Nanobody Design Against an Archaeal Archease Domain

The target is an archease domain-containing protein from Archaea: MSAWTRPTTADIGLRVFSSSLDNLFCETTTGMQNLLMTKDSKVNINSIIRHSSQWNVSLRKNGTSDYEILLVKWLEEVLYRNEVHEEFLCELQIMIFDDDEYLNCNAQVDWVDSKLVEKGVEIKAVTSHELIIEQLKENQELGSKWEEVPSFVGPGWYCDIVFDI

The starting nanobody, numbered sequentially like the target, is: QVQLVESGGGLVQPGGSLRLSCVASGFTPSLAFMNWFRQAPGKEREFVAGVITLVAFDYYADSVKGRFTVSRDDAKNTVYLQMNSLKPEDTGVYYCKRTEIKTGDTLWGQGTQVTVSS

Computed backbone of the complex, before any changes:
Amino acid sequence: MSAWTRPTTADIGLRVFSSSLDNLFCETTTGMQNLLMTKDSKVNINSIIRHSSQWNVSLRKNGTSDYEILLVKWLEEVLYRNEVHEEFLCELQIMIFDDDEYLNCNAQVDWVDSKLVEKGVEIKAVTSHELIIEQLKENQELGSKWEEVPSFVGPGWYCDIVFDI
Amino acid sequence: QVQLVESGGGLVQPGGSLRLSCVASGFTPSLAFMNWFRQAPGKEREFVAGVITLVAFDYYADSVKGRFTVSRDDAKNTVYLQMNSLKPEDTGVYYCKRTEIKTGDTLWGQGTQVTVSS
């Protein structure tokens, strides 16, 4: 025996654009959840009994607000809840706020029993590689290096993120 | 023996509708980008809409949001583009592109002509 096929990690990148940082976090989270579930599950999910919870993550500030680290921490919490508690997030509202010591992501979440959601792929990790969160000022243009992704014009926020699949 | 075949193009009046199909043959079901592009004469090819197979993820160019809908039948390895409220600016050859996520392997179809004219 002389050769073996190694597993290849497949990655999926998203670019997200939104008018606010709170909505940027919401839209990125929704994108991640849509990557996890099959099309049929997305159609059927509105028929499953929903539960409401409040989920929070915090990041100790080190002189600046690091929204990229906060987003990773939040998305890892969402994955953890799905994997460990069988709570599959299907709808959310987020408030991001600063206090003296912490940058906070507070989420009001609707979730369903994960066993009732058919998964299309597994997300192994949320990566910080190529992760960007930036604000665009009025009339600032963000071009695209991908044919599939449009250009955007501020004002607004954008996020580039890669999921390890 | 892998190929993508687009169909469903034609001549339609402004405000009309067309439904395009892209049949992927010779592929086993796998995670891939299935994207629609279009090209008008003398213009650069542009993205229209796309999906990721096997999962609940689709995306659209701003110029077609609310008018075009991508759907798919994974059992038939087929992606559809429903085009409503068509405008003369939508005229062009519509191409299907498949990119295998694991390998990056990319394949284009031959295209189907869409003409929106009064």
């Amino acid at each position: 025996m002389s050769a073996w096929t190694r597993p290849t990690t497949a990655d999926i990148g998203l670019r997200v654009f939104s008018s606010s940082l709170d909505n940027l976090f919401c839209e990125t989270t929704t994108g991640m959840q849509n990557l996890l579930m099959t099309k049929d599950s997305k159609v059927n999910i509105n028929s499953i009994i929903r539960h409401s919870s409040q989920w929070n993550v915090s990041l100790r500030k080190n002189g600046t607000s690091d929204y990229e680290i906060l987003l990773v921490k939040w998305l890892e919490e969402v994955l953890y809840r799905n994997e460990v508690h069988e709570e599959f997030l299907c709808e959310l509202q987020i408030m991001i706020f600063d206090d003296d010591e912490y940058l906070n992501c507070n989420a009001q979440v609707d979730w369903v029993d994960s066993k009732l959601v058919e998964k299309g792929v597994e997300i192994k990790a949320v990566t910080s590689h190529e992760l960007i969160i930036e604000q665009l000022k009025e009339n600032q243009e963000l071009g695209s290096k991908w044919e599939e992704v449009p250009s955007f014009v501020g004002p607004g926020w954008y996020c580039d993120i890669v999921f390890d699949i | 023996q892998v190929q993508l075949v687009e169909s469903g193009g034609g001549l339609v009046q402004p405000g009309g509708s067309l439904r395009l199909s892209c049949v992927a043959s010779g592929f086993t079901p796998s995670l891939a980008f299935m994207n629609w592009f279009r090209q008008a004469p003398g213009k650069e090819r542009e993205f229209v809409a796309g999906v990721i197979t096997l999962v609940a993820f689709d995306y659209y160019a701003d110029s077609v949001k609310g008018r075009f809908t991508v759907s798919r039948d994974d059992a038939k390895n087929t992606v559809y583009l429903q085009m409503n409220s068509l405008k003369p600016e939508d005229t062009g050859v519509y191409y299907c592109k498949r990119t295998e996520i694991k390998t990056g392997d990319t394949l284009w179809g031959q295209g189907t002509q869409v003409t929106v004219s009064s």

All structures and effects described here come from computational prediction and may not reflect real binding.

1. Could you tell me whether D58S and T106S together improve the binder's predicted affinity? No, it drops. Neither position 58 in CDR2 nor position 106 in CDR3 has a steady target contact before or after. Elsewhere, binder N35 loses its hydrogen bond to target E148. Any effect is probably indirect and cannot be assigned to either replacement. The starting design remains the template, the best design so far, on which the next round builds.

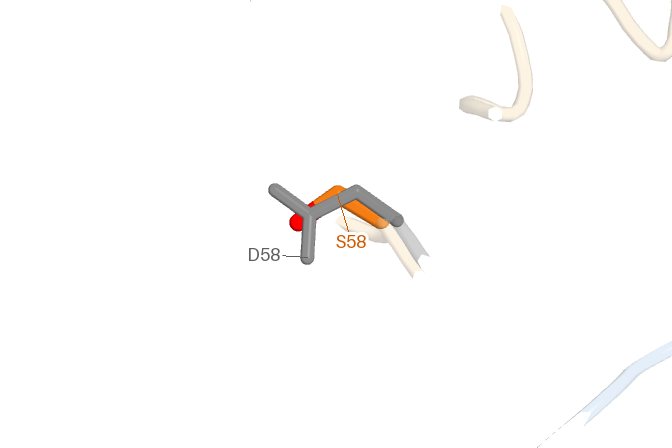
Close-up of D58S, with the old side chain gray and the new one orange; target residues, blue in these views, are too distant to be drawn here. Throughout, dashed lines are the polar contacts of just the one model drawn; the text goes by what most predictions agree on, which may be fewer bonds.

2. Do Y59K and K102N weaken predicted binding? Yes, severely. In the template, Y59 in CDR2 only grazes target E148, and K102 in CDR3 only grazes target A10. The variant has no reliable pose, so its contacts are unknown. Such marginal starting contacts do not explain the loss, and either replacement could be responsible.

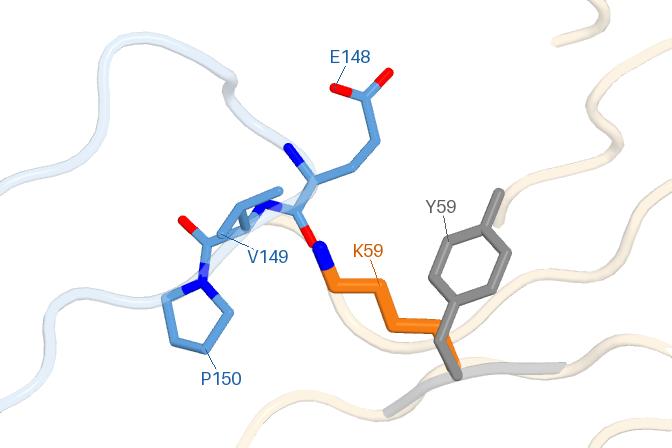
Y59K laid onto the template's pose, with target E148, V149 and P150.

3. What is the predicted effect of F57E on binding? Strongly negative. The binder's F57, in CDR2, packs against L14 on a target strand and G31 and L35 on a target helix. With glutamate, the model cannot place the binder with confidence. The likely reason is that this nonpolar patch suits an aromatic ring, whereas a carboxylate would give up water there without gaining a charged partner.

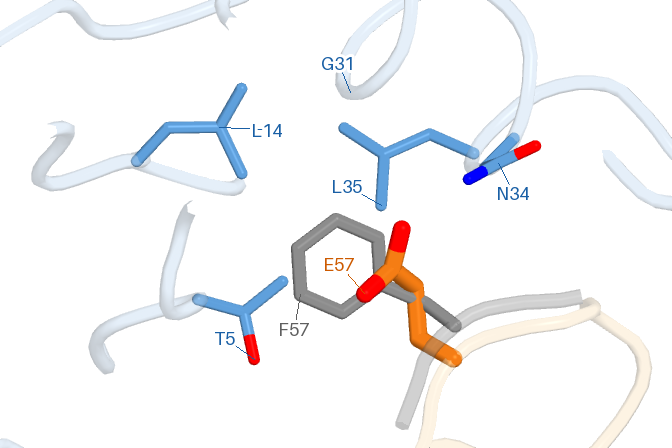
F57E, with target T5, L14, G31, N34 and L35.

4. Can you say whether Y59A improves predicted affinity? Yes, it improves. Where the tyrosine brushed target E148, the alanine packs against target W4. Binder I52 and F57 both gain packing on target T5, and F57 forms a backbone-to-backbone hydrogen bond with target N34, although binder N35 loses its bond to E148. Removing the bulky ring seems to let CDR2 settle against the target's N-terminal strand. Y59A is carried into the template.

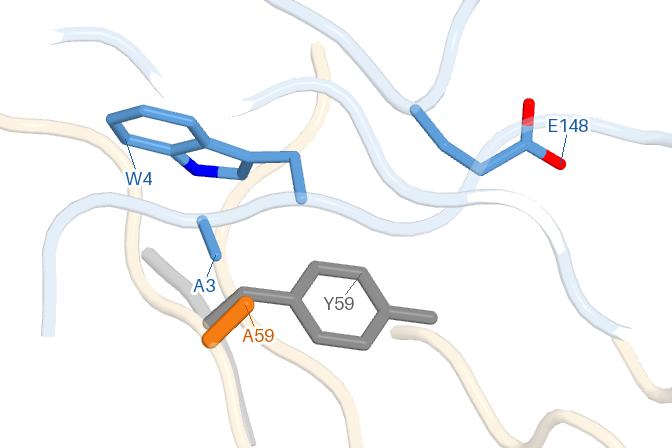
Y59A, with target A3, W4 and E148.

5. Are L31M and A56Y expected to weaken binding? Yes, by a large margin. The template's L31, in CDR1, packs on target V121. Its A56, in CDR2, makes backbone hydrogen bonds with target N34 and M37 and packs against both of them and K42. No dependable pose emerges for the variant. A tyrosine may be hard to fit where the backbones approach so closely, but the methionine could also contribute.

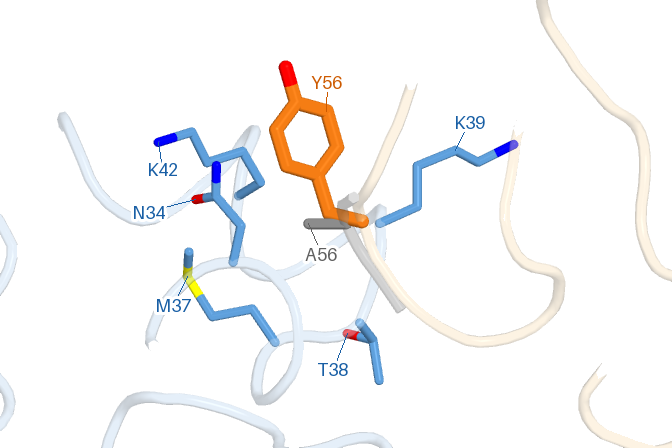
A56Y, with target N34, M37, T38, K39 and K42.

6. What is the predicted effect of L54F on binding? Neutral. Leucine at this CDR2 position only skims target M37, T38 and G120. Phenylalanine skims the same residues and also target K39, without packing firmly. The position appears to lie at the rim of the interface, where a larger nonpolar surface has little to cover. The template keeps L54.

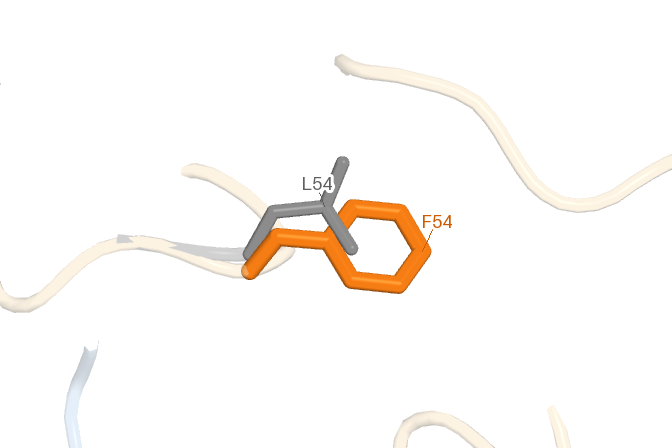
L54F, with no target residue near enough to be drawn.

7. Would you tell me whether K97Y improves predicted affinity? No, it falls sharply. The binder's K97, in CDR3, forms a salt bridge with E148 in an acidic target loop. Tyrosine cannot supply that positive charge, and the variant's placement becomes uncertain. The lysine probably helps anchor this part of the interface, though the ring's bulk may also be unwelcome.

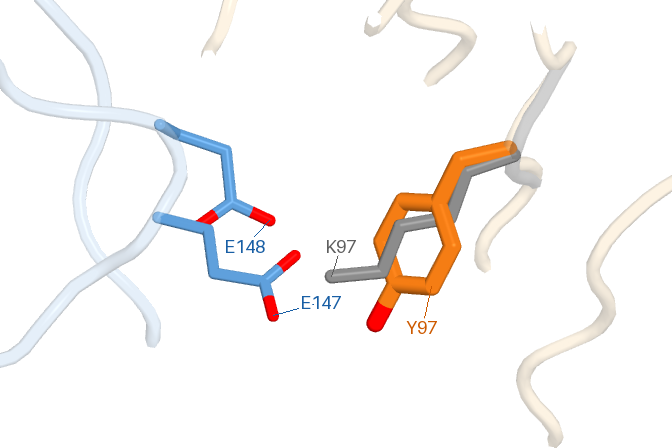
K97Y laid onto the template's pose, with target E147 and E148.

8. Does P29S weaken binding in the model? No, binding looks unaffected. Neither proline nor serine at this CDR1 position is in steady contact with the target. Serine generally allows a loop more freedom than proline, but that has no evident consequence here, and the template is unchanged.

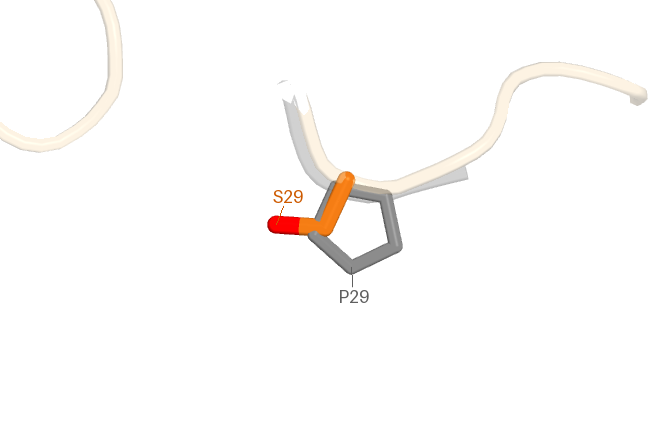
P29S, with no target residue close enough to appear.

9. What is the expected effect of I52F on binding? Neutral. The binder's I52, in CDR2, packs on target T5 and I12. Phenylalanine keeps both and reaches target L35 as well. Meanwhile, binder F57 loses its packing on T5 and binder I101 loses its packing on I12. The larger ring seems to gain contact at its neighbors' expense, and it is not kept.

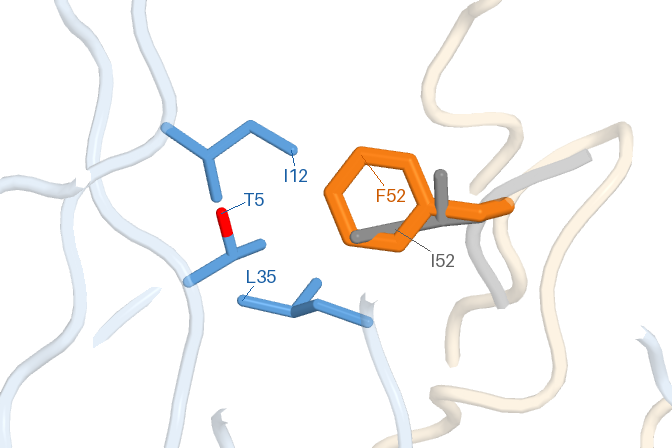
I52F, with target T5, I12 and L35.

10. Could you say whether L31R and A56H improve predicted affinity? No, it drops steeply. The model finds no convincing arrangement to succeed the template's, in which L31 rests on target V121 and A56 lies against target N34, M37 and K42. Arginine would bring charge to a nonpolar contact, and histidine would bring bulk to a close backbone pairing. As in round 5, both positions change together, so their effects cannot be separated.

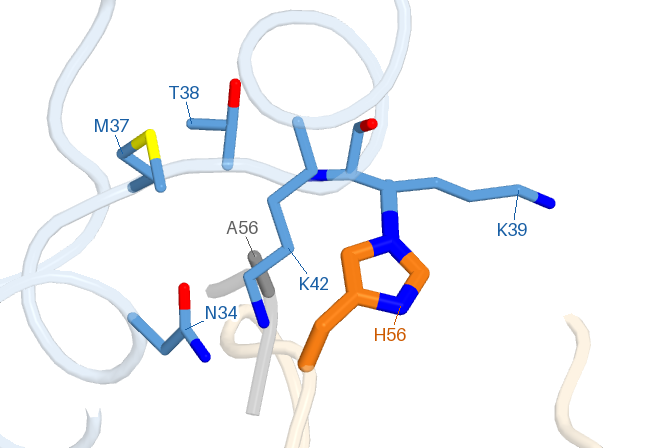
A56H, with target N34, M37, T38, K39 and K42.

11. Do N35R and K102L weaken predicted binding? Yes, they do. The binder's N35, in CDR1, hardly reaches target E148, whereas arginine packs against it and forms a salt bridge. However, binder K97 gives up its own bridge to E148 and pairs with target E147 instead. Binder I52 also loses packing on target T5, and A59 on target W4. Position 102 merely brushes target A10 with either side chain. The arginine may be displacing an existing partner and disturbing CDR2's fit, although it is not tested alone.

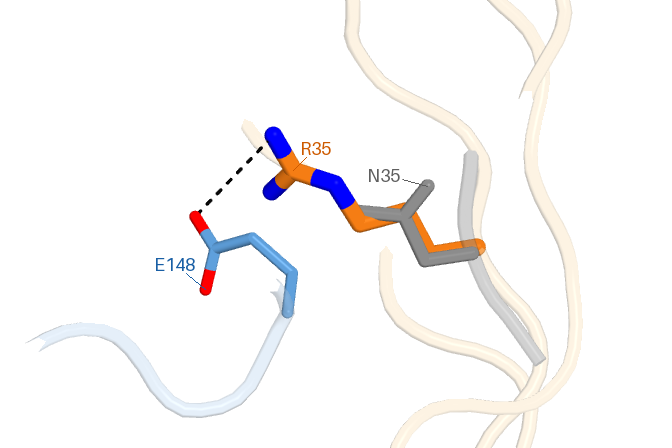
N35R, with target E148.

12. How are I52V and L54Q predicted to affect binding? Positively. At binder position 52, isoleucine's packing on target T5 and I12 gives way to valine's light contact with T5 and L35. At position 54, glutamine skims target M37, T38 and G120 just as leucine did. These contacts do not explain the gain. A smaller residue at 52 might ease the loop's fit, or a polar one might suit the rim at 54, but neither is isolated. Both replacements join the template.

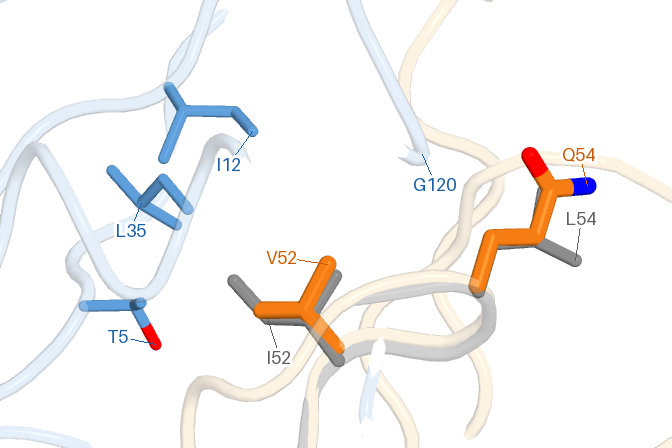
I52V and L54Q, with target T5, I12, L35 and G120.

13. Can you tell me whether F33I improves predicted affinity? No, it holds about steady. The template's F33, in CDR1, packs on target T5 and I12, while isoleucine retains only a faint contact with T5. Losing that packing costs little, which suggests that the ring plays a supporting role. F33 stays in the template.

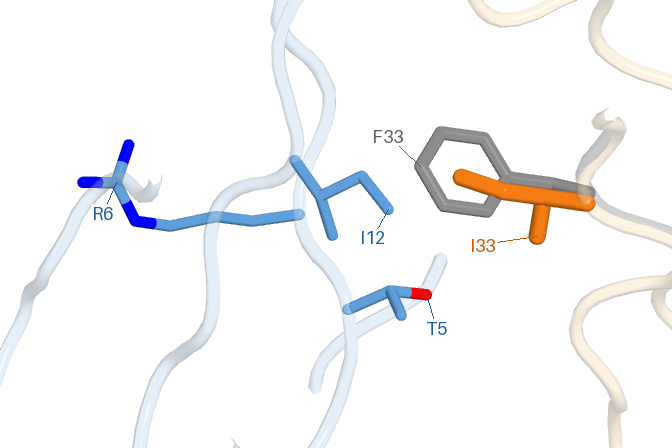
F33I, with target T5, R6 and I12.

14. Is V55T expected to weaken binding? No, it is predicted to strengthen it. Valine at this CDR2 position packs on target L35, G120 and V121. Threonine keeps L35 and V121 but no longer packs on G120, and binder V52 now packs against L35. Threonine has nearly valine's shape, with a hydroxyl in place of one methyl. No new hydrogen bond appears, so the gain may come from a subtle resettling of the loop. V55T is carried forward.

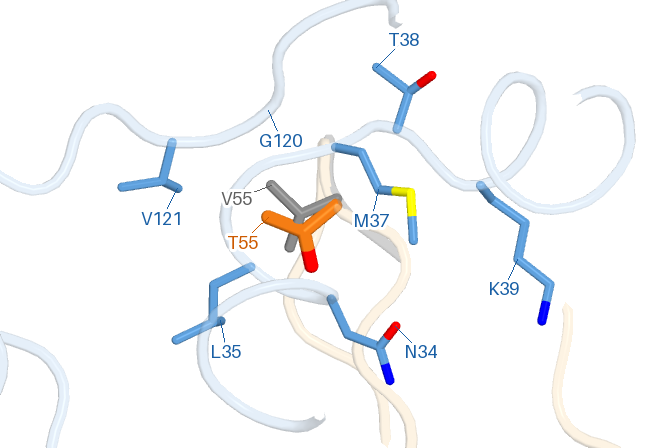
V55T, with target N34, L35, M37, T38, K39, G120 and V121.

15. What does A59L do to predicted binding? Weakens it. Leucine packs on target W4, as alanine does, but binder F57 loses its packing on W4 and binder Y60 loses a backbone hydrogen bond to it. The longer side chain probably holds the target strand away from these neighbors. That agrees with alanine outperforming tyrosine here, and the template retains A59.

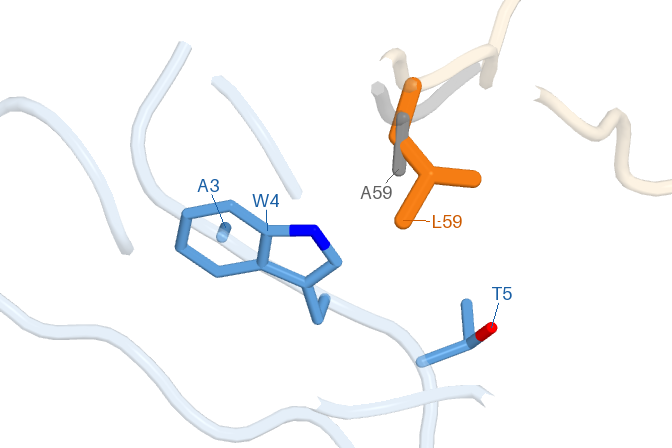
A59L, with target A3, W4 and T5.

16. Would you say whether V52L and A56F improve predicted affinity? No, it drops greatly. Binder V52 packs on target L35, whereas leucine only grazes L35 and I12. F56 preserves alanine's backbone bonds and packing and adds target K39, with which binder R72 also gains packing and a backbone hydrogen bond. But binder D58 loses its salt bridge to K39, F57 its packing on target W4, and I101 its packing on target I12. A ring can thus fit at 56 in the model, yet the pair seems to disturb the surrounding interface. Neither replacement can be blamed alone, and neither is kept.

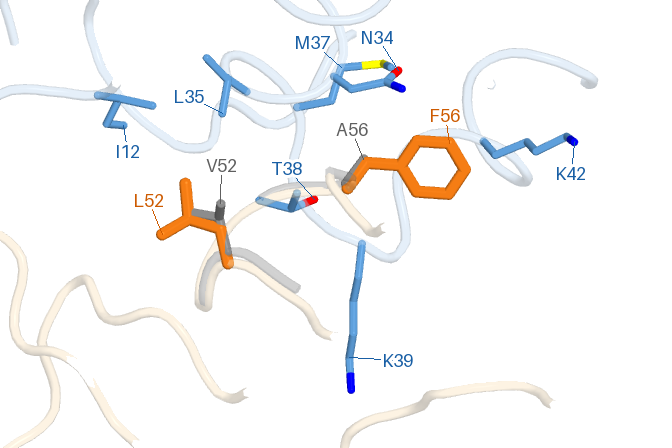
A56F and V52L, with target I12, N34, L35, M37, T38, K39 and K42.

The best design overall is the template from round 14, carrying I52V, L54Q, V55T and Y59A, all in CDR2. It has a confidently modelled interface and is predicted to bind far better than the starting nanobody.

Its sequence is: QVQLVESGGGLVQPGGSLRLSCVASGFTPSLAFMNWFRQAPGKEREFVAGVVTQTAFDAYADSVKGRFTVSRDDAKNTVYLQMNSLKPEDTGVYYCKRTEIKTGDTLWGQGTQVTVSS

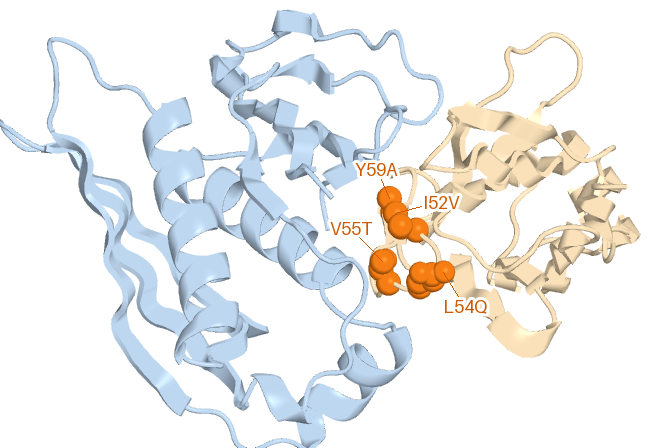
The whole final complex, with the target pale blue, the binder pale orange and the side chains that differ from the start as orange spheres.

The predictions favor a binder whose CDR2 fits closely between the target's N-terminal strand and the helix bearing N34 and L35. An aromatic F57 is central, packing on target residues including W4, T5, L14, G31 and L35. Beside it, the small A56 pairs its backbone with target N34 and M37, and D58 forms a salt bridge with target K39. Alanine is preferred at 59, leaving room for F57 and Y60 to engage target W4. Threonine suits 55, against target L35 and V121, while V52 and Q54 are supported as a pair.

The target's acidic loop favors positive partners, with binder R45 at E147 and K97 at E148, while framework F37 and F47 pack alongside. Binder L31 and I101 add nonpolar contacts with target V121 and I12, respectively.

The predictions argue against a negative charge at binder position 57, a large side chain at 59 and trading away the lysine at 97. Rings at 56 and an arginine at 35 also fare poorly, though only in combination with other replacements. Extra bulk at 52 or 54 brings no expected gain, and a new contact is best judged by whether the neighboring ones survive it.